# A nanobody against a bacterial effector-binding domain

The target was a gammaproteobacterial protein containing a transcription activator effector-binding domain. Its site combined helical surfaces, a stretch of β-strand between them, and flanking loops, one of them rich in charged residues.

Target sequence: MELKTTHVGKVLTIERYLSIPEVGPESIVCCAKAYDTAKSLGLSIEGPWHFISFGIPRDTKTQFQVKFCLPVSGTSNELQSQDIKFEFLGPFYCASRNFQGNLNQLFELGYKPLVEEINNLNSTYTGESREVYHAWEGPESESNIVEIQFGLFRE

Starting nanobody: EVQLVESGGGLVQAGGSLRLSCAASGFTVSYLLATWYRQAPGKEREWVAAILWDGNLDYADSVKGRFTISRDNSKNTVYLQMNSLKPEDTAVYYCNVQPAGFGGGALEYWGQGTQVTVSS

Backbone model:
């Protein structure tokens, strides 16, 4: 576990309200749309995908806020889309854990250890969490690198 | 490659039981979002039951108390136990898995489906 403040900066963002089973399929559509928009505007892609969630439920029916964020640089322009916007992601204080490997181990070797370490702190969750996809080669690859971040209030 | 194979479907009388299996190859099911869906002729696909990465279970209201989702990690298989079957349960049943936690699997995998027919 690492306690840190991240500074992502300018992103191209698509926002959705989704249930847990809807996130995977919808992320494919949203990532393609954001990537195509960045290319059509001549933007440079500056970092990995950030999937940002607020208030993840423990059921399959409750919808929650999800943002699919692509870090970019370049001249800011007004977008013609109602669906995509520029956003600035400011300082984010979080507990972080990197996971490398097959995604079928992400919960046991990523999420579970991180939550257990946070529970040993006198810290309060903000309700914002992020998955940062540093490397992605498909769910079965041993070379995936996903960073899990849970937002915390400063003590 | 990841493959999902459903089995256990068939013809059964109302009030009867079936157990569907979703056998996975090419990965381990222990830490997946696993979902059963069904689709009756001429209808949209409906989700039925799910088991989340942390083991929490969720069911559609129409099947609560009659269906039970489970998994057996030693057999790399997800199950759907269907009791007190009704004619309206007639559908092709599909297994779906997402191999990562929240958002991590921009991919999902589908099985081929298994037919369940409940006669009155």
């Amino acid at each position: 576990m690492e306690l840190k403040t991240t500074h992502v900066g300018k992103v191209l963002t698509i926002e959705r309200y989704l249930s847990i089973p809807e996130v995977g399929p919808e992320s494919i559509v949203c990532c393609a749309k954001a990537y195509d928009t960045a290319k059509s505007l001549g933007l440079s892609i500056e970092g990995p995908w950030h999937f940002i969630s607020f208030g993840i439920p423990r059921d399959t029916k409750t919808q929650f806020q999800v943002k699919f964020c692509l870090p970019v640089s370049g001249t800011s322009n007004e977008l013609q889309s109602q669906d995509i916007k520029f956003e600035f992601l400011g300082p984010f204080y979080c507990a972080s854990r990197n996971f490398q490997g097959n995604l079928n181990q992400l919960f046991e070797l990523g999420y579970k250890p991180l939550v257990e370490e946070i529970n040993n702190l006198n810290s309060t969750y903000t309700g914002e969490s992020r998955e940062v996809y540093h490397a992605w080669e498909g769910p079965e690859s041993e070379s995936n690198i996903v960073e899990i971040q849970f937002g915390l209030f400063r003590e | 490659e990841v493959q999902l194979v459903e089995s256990g479907g068939g013809l059964v009388q109302a009030g009867g039981s079936l157990r569907l299996s979703c056998a996975a190859s090419g990965f381990t099911v222990s830490y997946l979002l696993a979902t059963w869906y069904r689709q009756a002729p001429g209808k949209e696909r409906e989700w039925v039951a799910a088991i989340l990465w942390d083991g929490n279970l969720d069911y559609a209201d129409s099947v609560k108390g009659r269906f039970t989702i489970s998994r057996d990690n030693s057999k790399n298989t997800v199950y759907l136990q269907m009791n007190s079957l009704k004619p309206e349960d007639t559908a092709v049943y599909y297994c779906n898995v997402q191999p990562a936690g929240f958002g991590g699997g921009a991919l999902e995998y589908w099985g081929q489906g298994t037919q369940v027919t409940v006669s009155s």

All structures and outcomes here reflect a prediction model's view of the interface, and none was measured at the bench. Residues are numbered sequentially along each chain, without an antibody numbering scheme.

In the starting model, the binder's CDR3 reached toward target V23, S53 and Y133. CDR1 lay against the helix carrying target F107 and E108, and CDR2 ran along the target loop from R58 to K61. Each mutant was made from, and compared with, the best design up to that point, called the baseline.

## The charged loop and the CDR3 contact surface

With N56Y, predicted binding came out about equal to that of the starting design. In CDR2, the asparagine had only grazed target R58, whereas the tyrosine lay against both R58 and D59. Binder D58, however, lost its hydrogen bond to the backbone of target T60, so the gains and losses may have cancelled. The baseline stayed as it was.

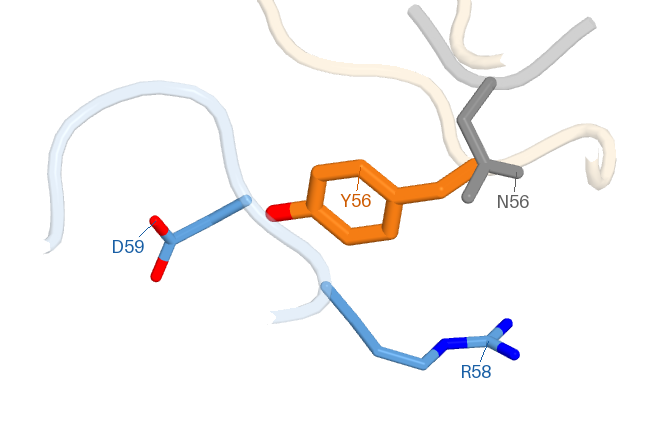
N56Y beside target R58 and D59, with the old side chain in gray, the new one in orange and target residues in blue. Throughout, dashed lines are the polar contacts of just the one model drawn; only those that persist from model to model count as bonds in the text.

The model suggested that L107F left affinity higher than before. This CDR3 leucine had rested on target P139, and the phenylalanine kept that contact while also reaching target L103. Binder A100 shifted onto target F107 and Y111, though binder G104 lost a backbone hydrogen bond. The broader ring probably covered this nonpolar patch better, and L107F entered the baseline.

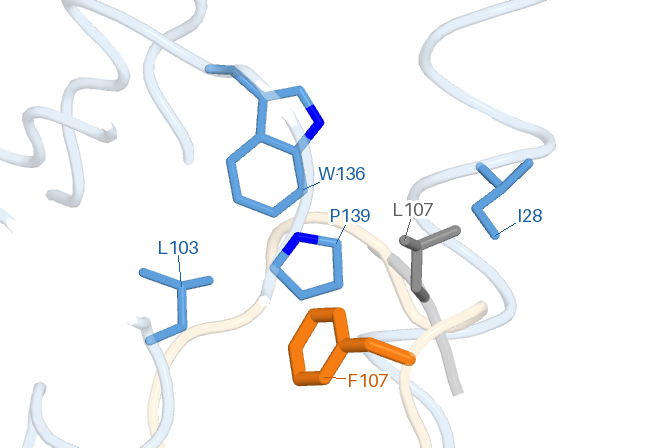
L107F with target I28, L103, W136 and P139.

G105I, also in CDR3, sent predicted binding sharply down. The glycine had made a backbone-to-backbone hydrogen bond with target G24, and with isoleucine the model could not place the binder reliably. Such a close approach may leave no room for a branched side chain, or the loop may need a conformation that only glycine adopts easily. G105 was retained.

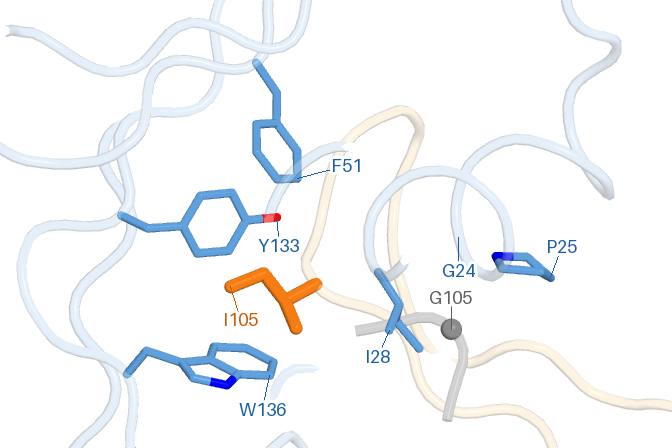
G105I laid onto the earlier design's pose, near target G24, P25, I28 and W136.

Modelled engagement of the target by the G103R mutant intensified greatly. The glycine had offered only a backbone hydrogen bond to target Y133. Arginine preserved it and laid its side chain against target F51, Y133 and W136. Aromatic faces suit both the long aliphatic stem of arginine and its flat, cationic tip, which plausibly explains the gain. G103R was carried forward.

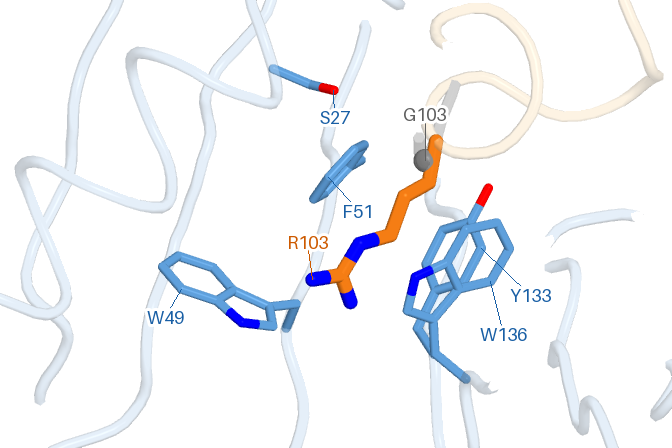
G103R among target W49, F51, Y133 and W136.

## Across the three CDRs

As long as L32P+L52F+G101S was included, the binder was predicted to fall far short of the baseline. Binder L32 had touched target N104, binder L52 had lain along target R58, D59 and T60, and binder G101 had skimmed target L106, E131 and Y133. The mutant gave no trustworthy docking. Proline could have distorted CDR1, or either larger side chain could have crowded the interface, but the effects could not be separated. None was kept.

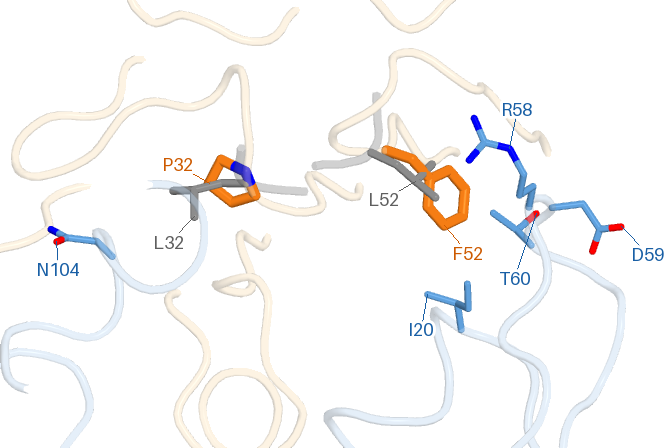
L52F and L32P with target I20, R58, D59, T60 and N104.

With Y31G, computed binding came out roughly level with the baseline. The CDR1 tyrosine had leaned on target F107, E108 and K112, while glycine scarcely reached the first two. Binder S30 gained a hydrogen bond to E108, and binder P99 moved from target P139 to L103 and N104. The ring was apparently dispensable, perhaps because its neighbors compensated. The baseline kept its tyrosine.

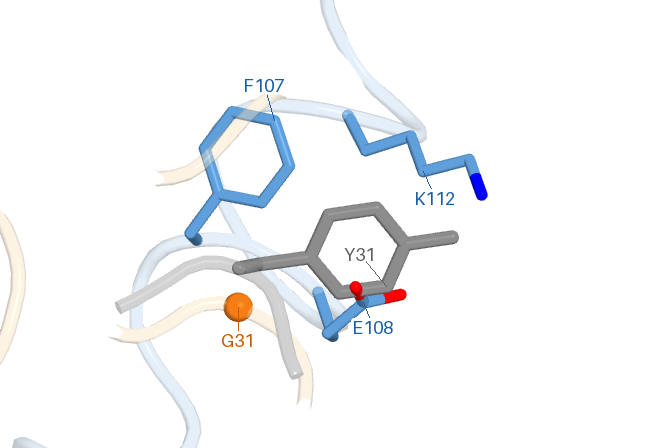
Y31G opposite target F107, E108 and K112.

## The central pocket and its rim

The model suggested that F102R lowered affinity. This CDR3 phenylalanine had occupied a pocket lined by target V23, F51, S53, I56, F64 and E131. Arginine formed a salt bridge with E131 and hydrogen bonds to target S53, Y111 and S129, but gave up I56 and F64. The new polar bonds probably did not repay the cost of burying a charge and losing hydrophobic contact. The replacement was dropped.

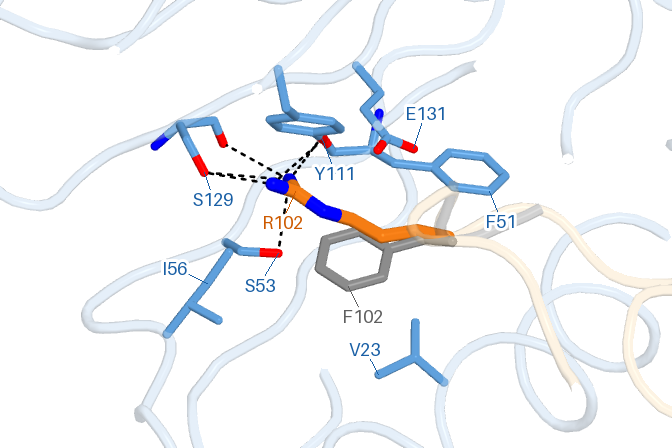
F102R with target V23, F51, S53, I56, Y111, S129 and E131.

G105F brought a steep fall in predicted binding. In this baseline the glycine sat just within reach of target G24 and P25, and the phenylalanine mutant had no dependable bound arrangement. Together with the isoleucine result, this suggested that the position could not take bulk, however little the glycine itself seemed to touch. Glycine stayed.

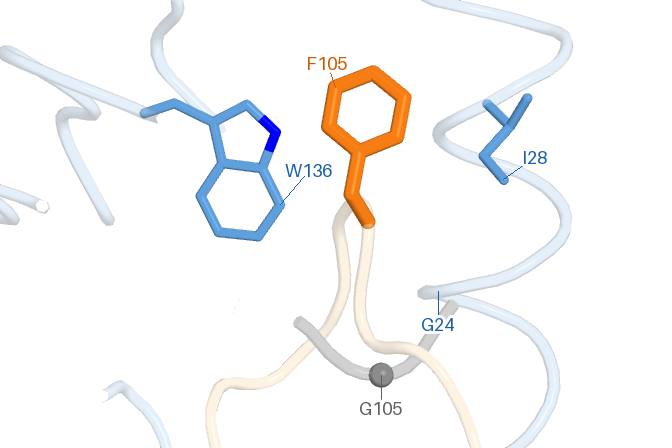
G105F laid onto the earlier design's pose, beside target G24, I28 and W136.

## Where CDR1 and CDR2 meet the helix and loop

Predicted engagement by the Y31G+D54W+N56D mutant strengthened. Binder D54 had formed a salt bridge with target R58, but tryptophan instead settled against target F107, K112 and V115, a helical surface suited to a large ring. Binder D56 lay against R58, where the asparagine had hydrogen-bonded to the backbone, and binder G31 made a backbone hydrogen bond to target E108.

Since Y31G alone had been neutral, the gain probably involved the CDR2 replacements. Removing the tyrosine may also have freed helix surface for the tryptophan, but neither CDR2 replacement was tested alone. All three entered the baseline.

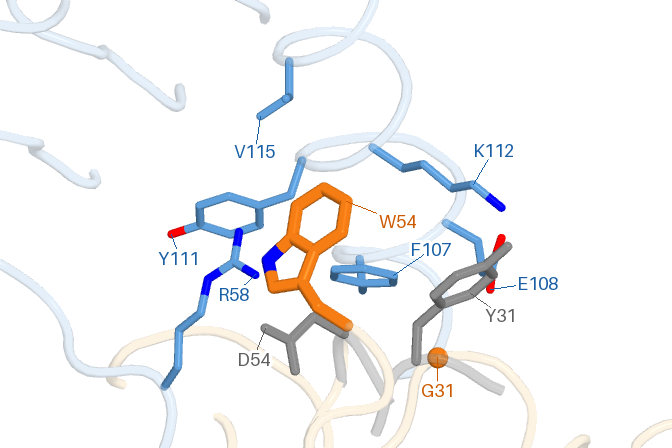
D54W and Y31G with target R58, F107, E108, Y111, K112 and V115.

As long as D56E was present, the binder was expected to underperform this baseline. Both acids lay against target R58, and the glutamate added a salt bridge to it. The contacts did not explain the decline, although a longer, more flexible side chain can cost more to hold in place. Aspartate was kept.

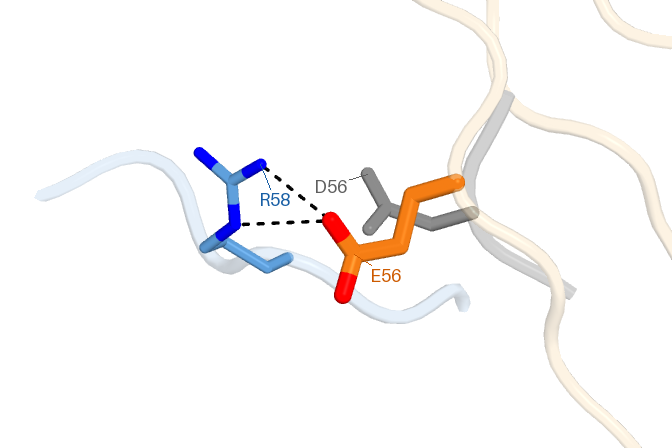
D56E beside target R58.

With Y59F, predicted binding was essentially unchanged. This CDR2 residue hydrogen-bonded to target K61 through its backbone, both before and after. The lost hydroxyl seemingly played no part at the interface, and the baseline was left alone.

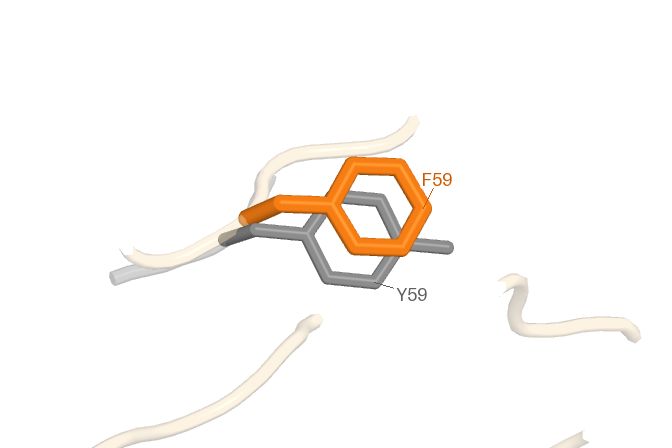
Y59F, with no target residue close enough to be drawn.

The model put affinity far lower with G31R. Binder G31 had hydrogen-bonded to target E108 through its backbone. Arginine made a salt bridge to E108 and touched target F107, but also brought its charge close to target K112. Tyrosine had been tolerated here, albeit before W54 arrived, so repulsion or crowding beside the tryptophan seemed likelier than size alone. The replacement was discarded.

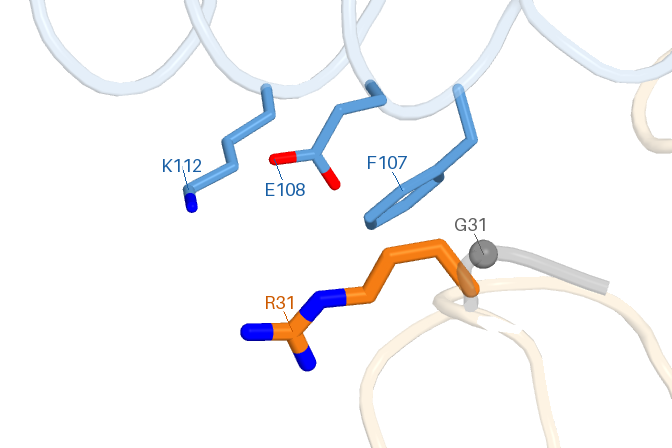
G31R with target F107, E108 and K112.

## The CDR3 tip

R103D on the binder took predicted binding down. Aspartate still touched target F51, Y133 and W136, kept the backbone hydrogen bond to Y133, and added a hydrogen bond to W136. The partners were thus the same, but a short anion is probably a poorer match for aromatic faces than a long cation. Arginine remained.

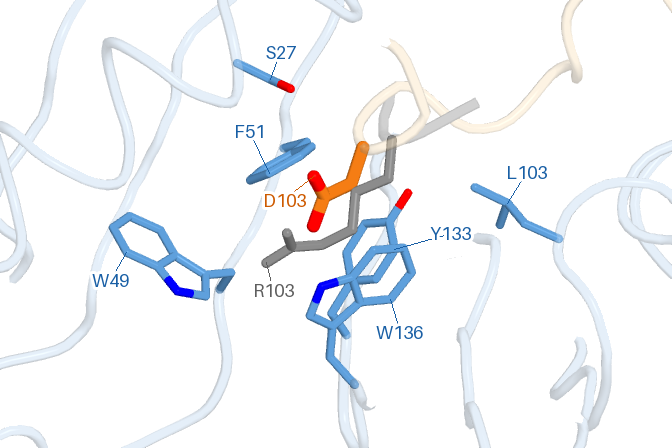
R103D among target W49, F51, Y133 and W136.

Modelled engagement by the G101K mutant waned markedly. The glycine had sat lightly against target L106, Y111, E131 and Y133. Lysine only brushed target I20, V23 and Y111, and made no salt bridge to E131. Binder A100 also lost target F107, and binder W54 lost target K112. The long side chain apparently unsettled its neighbors without finding a partner, and it was not adopted.

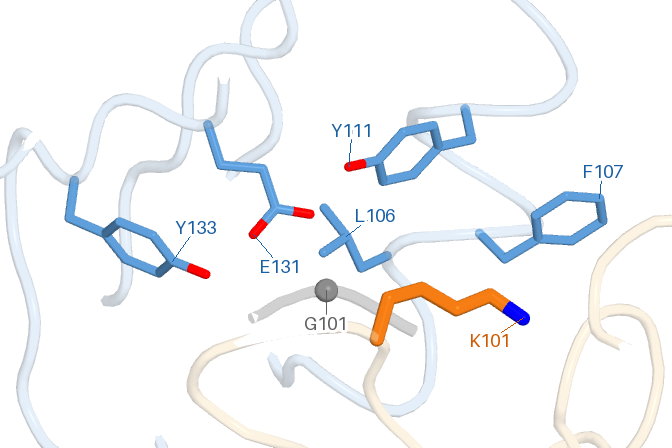
G101K near target L106, F107, Y111, E131 and Y133.

With F102L included, the binder was predicted to outbind the baseline. Leucine kept target V23, F51, S53 and E131, and exchanged I52, V66 and F68 for F64. Its backbone gained a hydrogen bond with target G24, and binder F107 regained target L103, although binder R103 lost its backbone bond to target Y133. A smaller hydrophobe may have let the loop seat more comfortably while still filling the pocket. F102L joined the baseline.

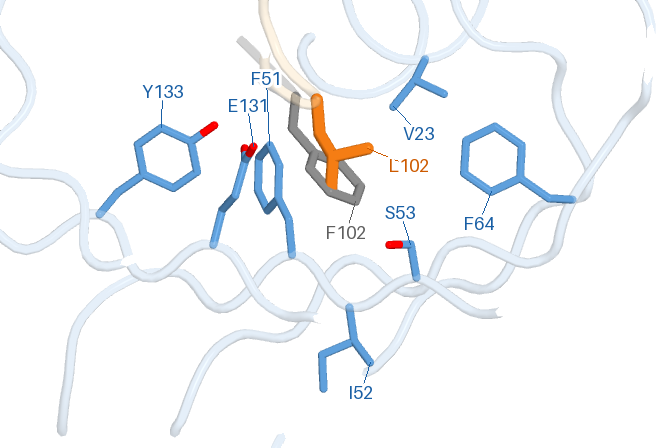
F102L with target V23, F51, I52, S53, F64, E131 and Y133.

With R103G, computed binding came out far weaker. Glycine made backbone hydrogen bonds to target E131 and Y133, but the side-chain contacts with F51, Y133 and W136 vanished. Binder L102 also lost its bond to target G24. The reversion supported the idea that the arginine side chain anchored the loop, and R103 was retained.

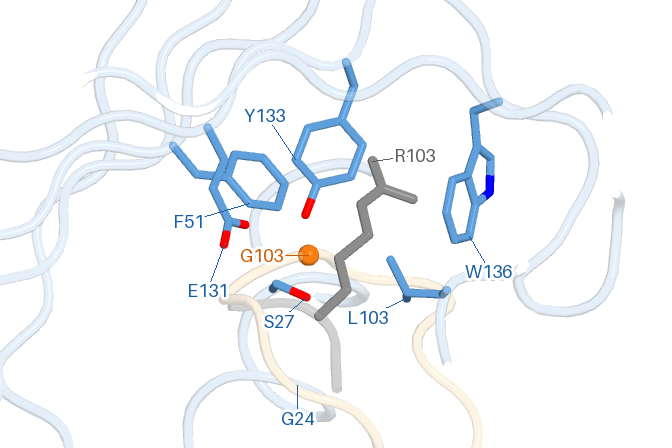
R103G near target G24, F51, E131, Y133 and W136.

## What the target wants from a binder

The best design carried Y31G+D54W+N56D+F102L+G103R+L107F. It was predicted to bind far better than the starting nanobody, with a confidently modelled interface.

Final nanobody: EVQLVESGGGLVQAGGSLRLSCAASGFTVSGLLATWYRQAPGKEREWVAAILWWGDLDYADSVKGRFTISRDNSKNTVYLQMNSLKPEDTAVYYCNVQPAGLRGGAFEYWGQGTQVTVSS

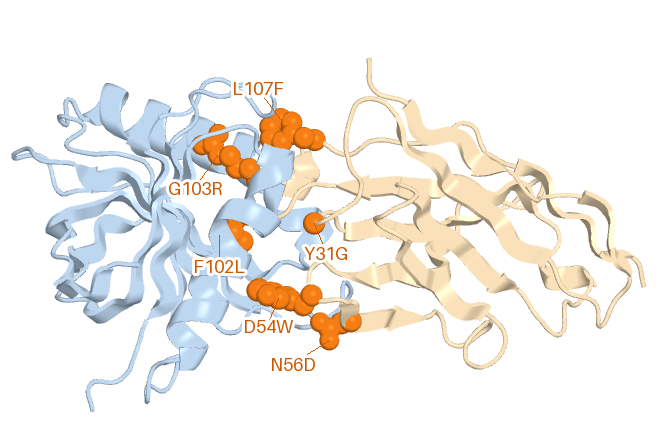
The final complex, with the target in pale blue, the binder in pale orange and the side chains that differ from the start as orange spheres.

The predictions favored an interface anchored by CDR3. Binder position 102 did best with a medium-sized hydrophobe in the pocket formed by target V23, F51 and F64. Position 103 preferred arginine against target F51, Y133 and W136, and position 107 an aromatic ring between target L103 and P139. Glycine was the safest choice at binder 101 and 105.

Outside CDR3, the models favored a combination: tryptophan at binder 54 against the target helix bearing F107 and V115, aspartate at binder 56 beside target R58, and glycine at binder 31.

The predictions argued against bulk at binder 105, lysine at 101, arginine at 31 or 102, and aspartate or glycine at 103. They also warned against chasing salt bridges, since those introduced by single replacements at binder 31, 56 and 102 each came with weaker predicted binding.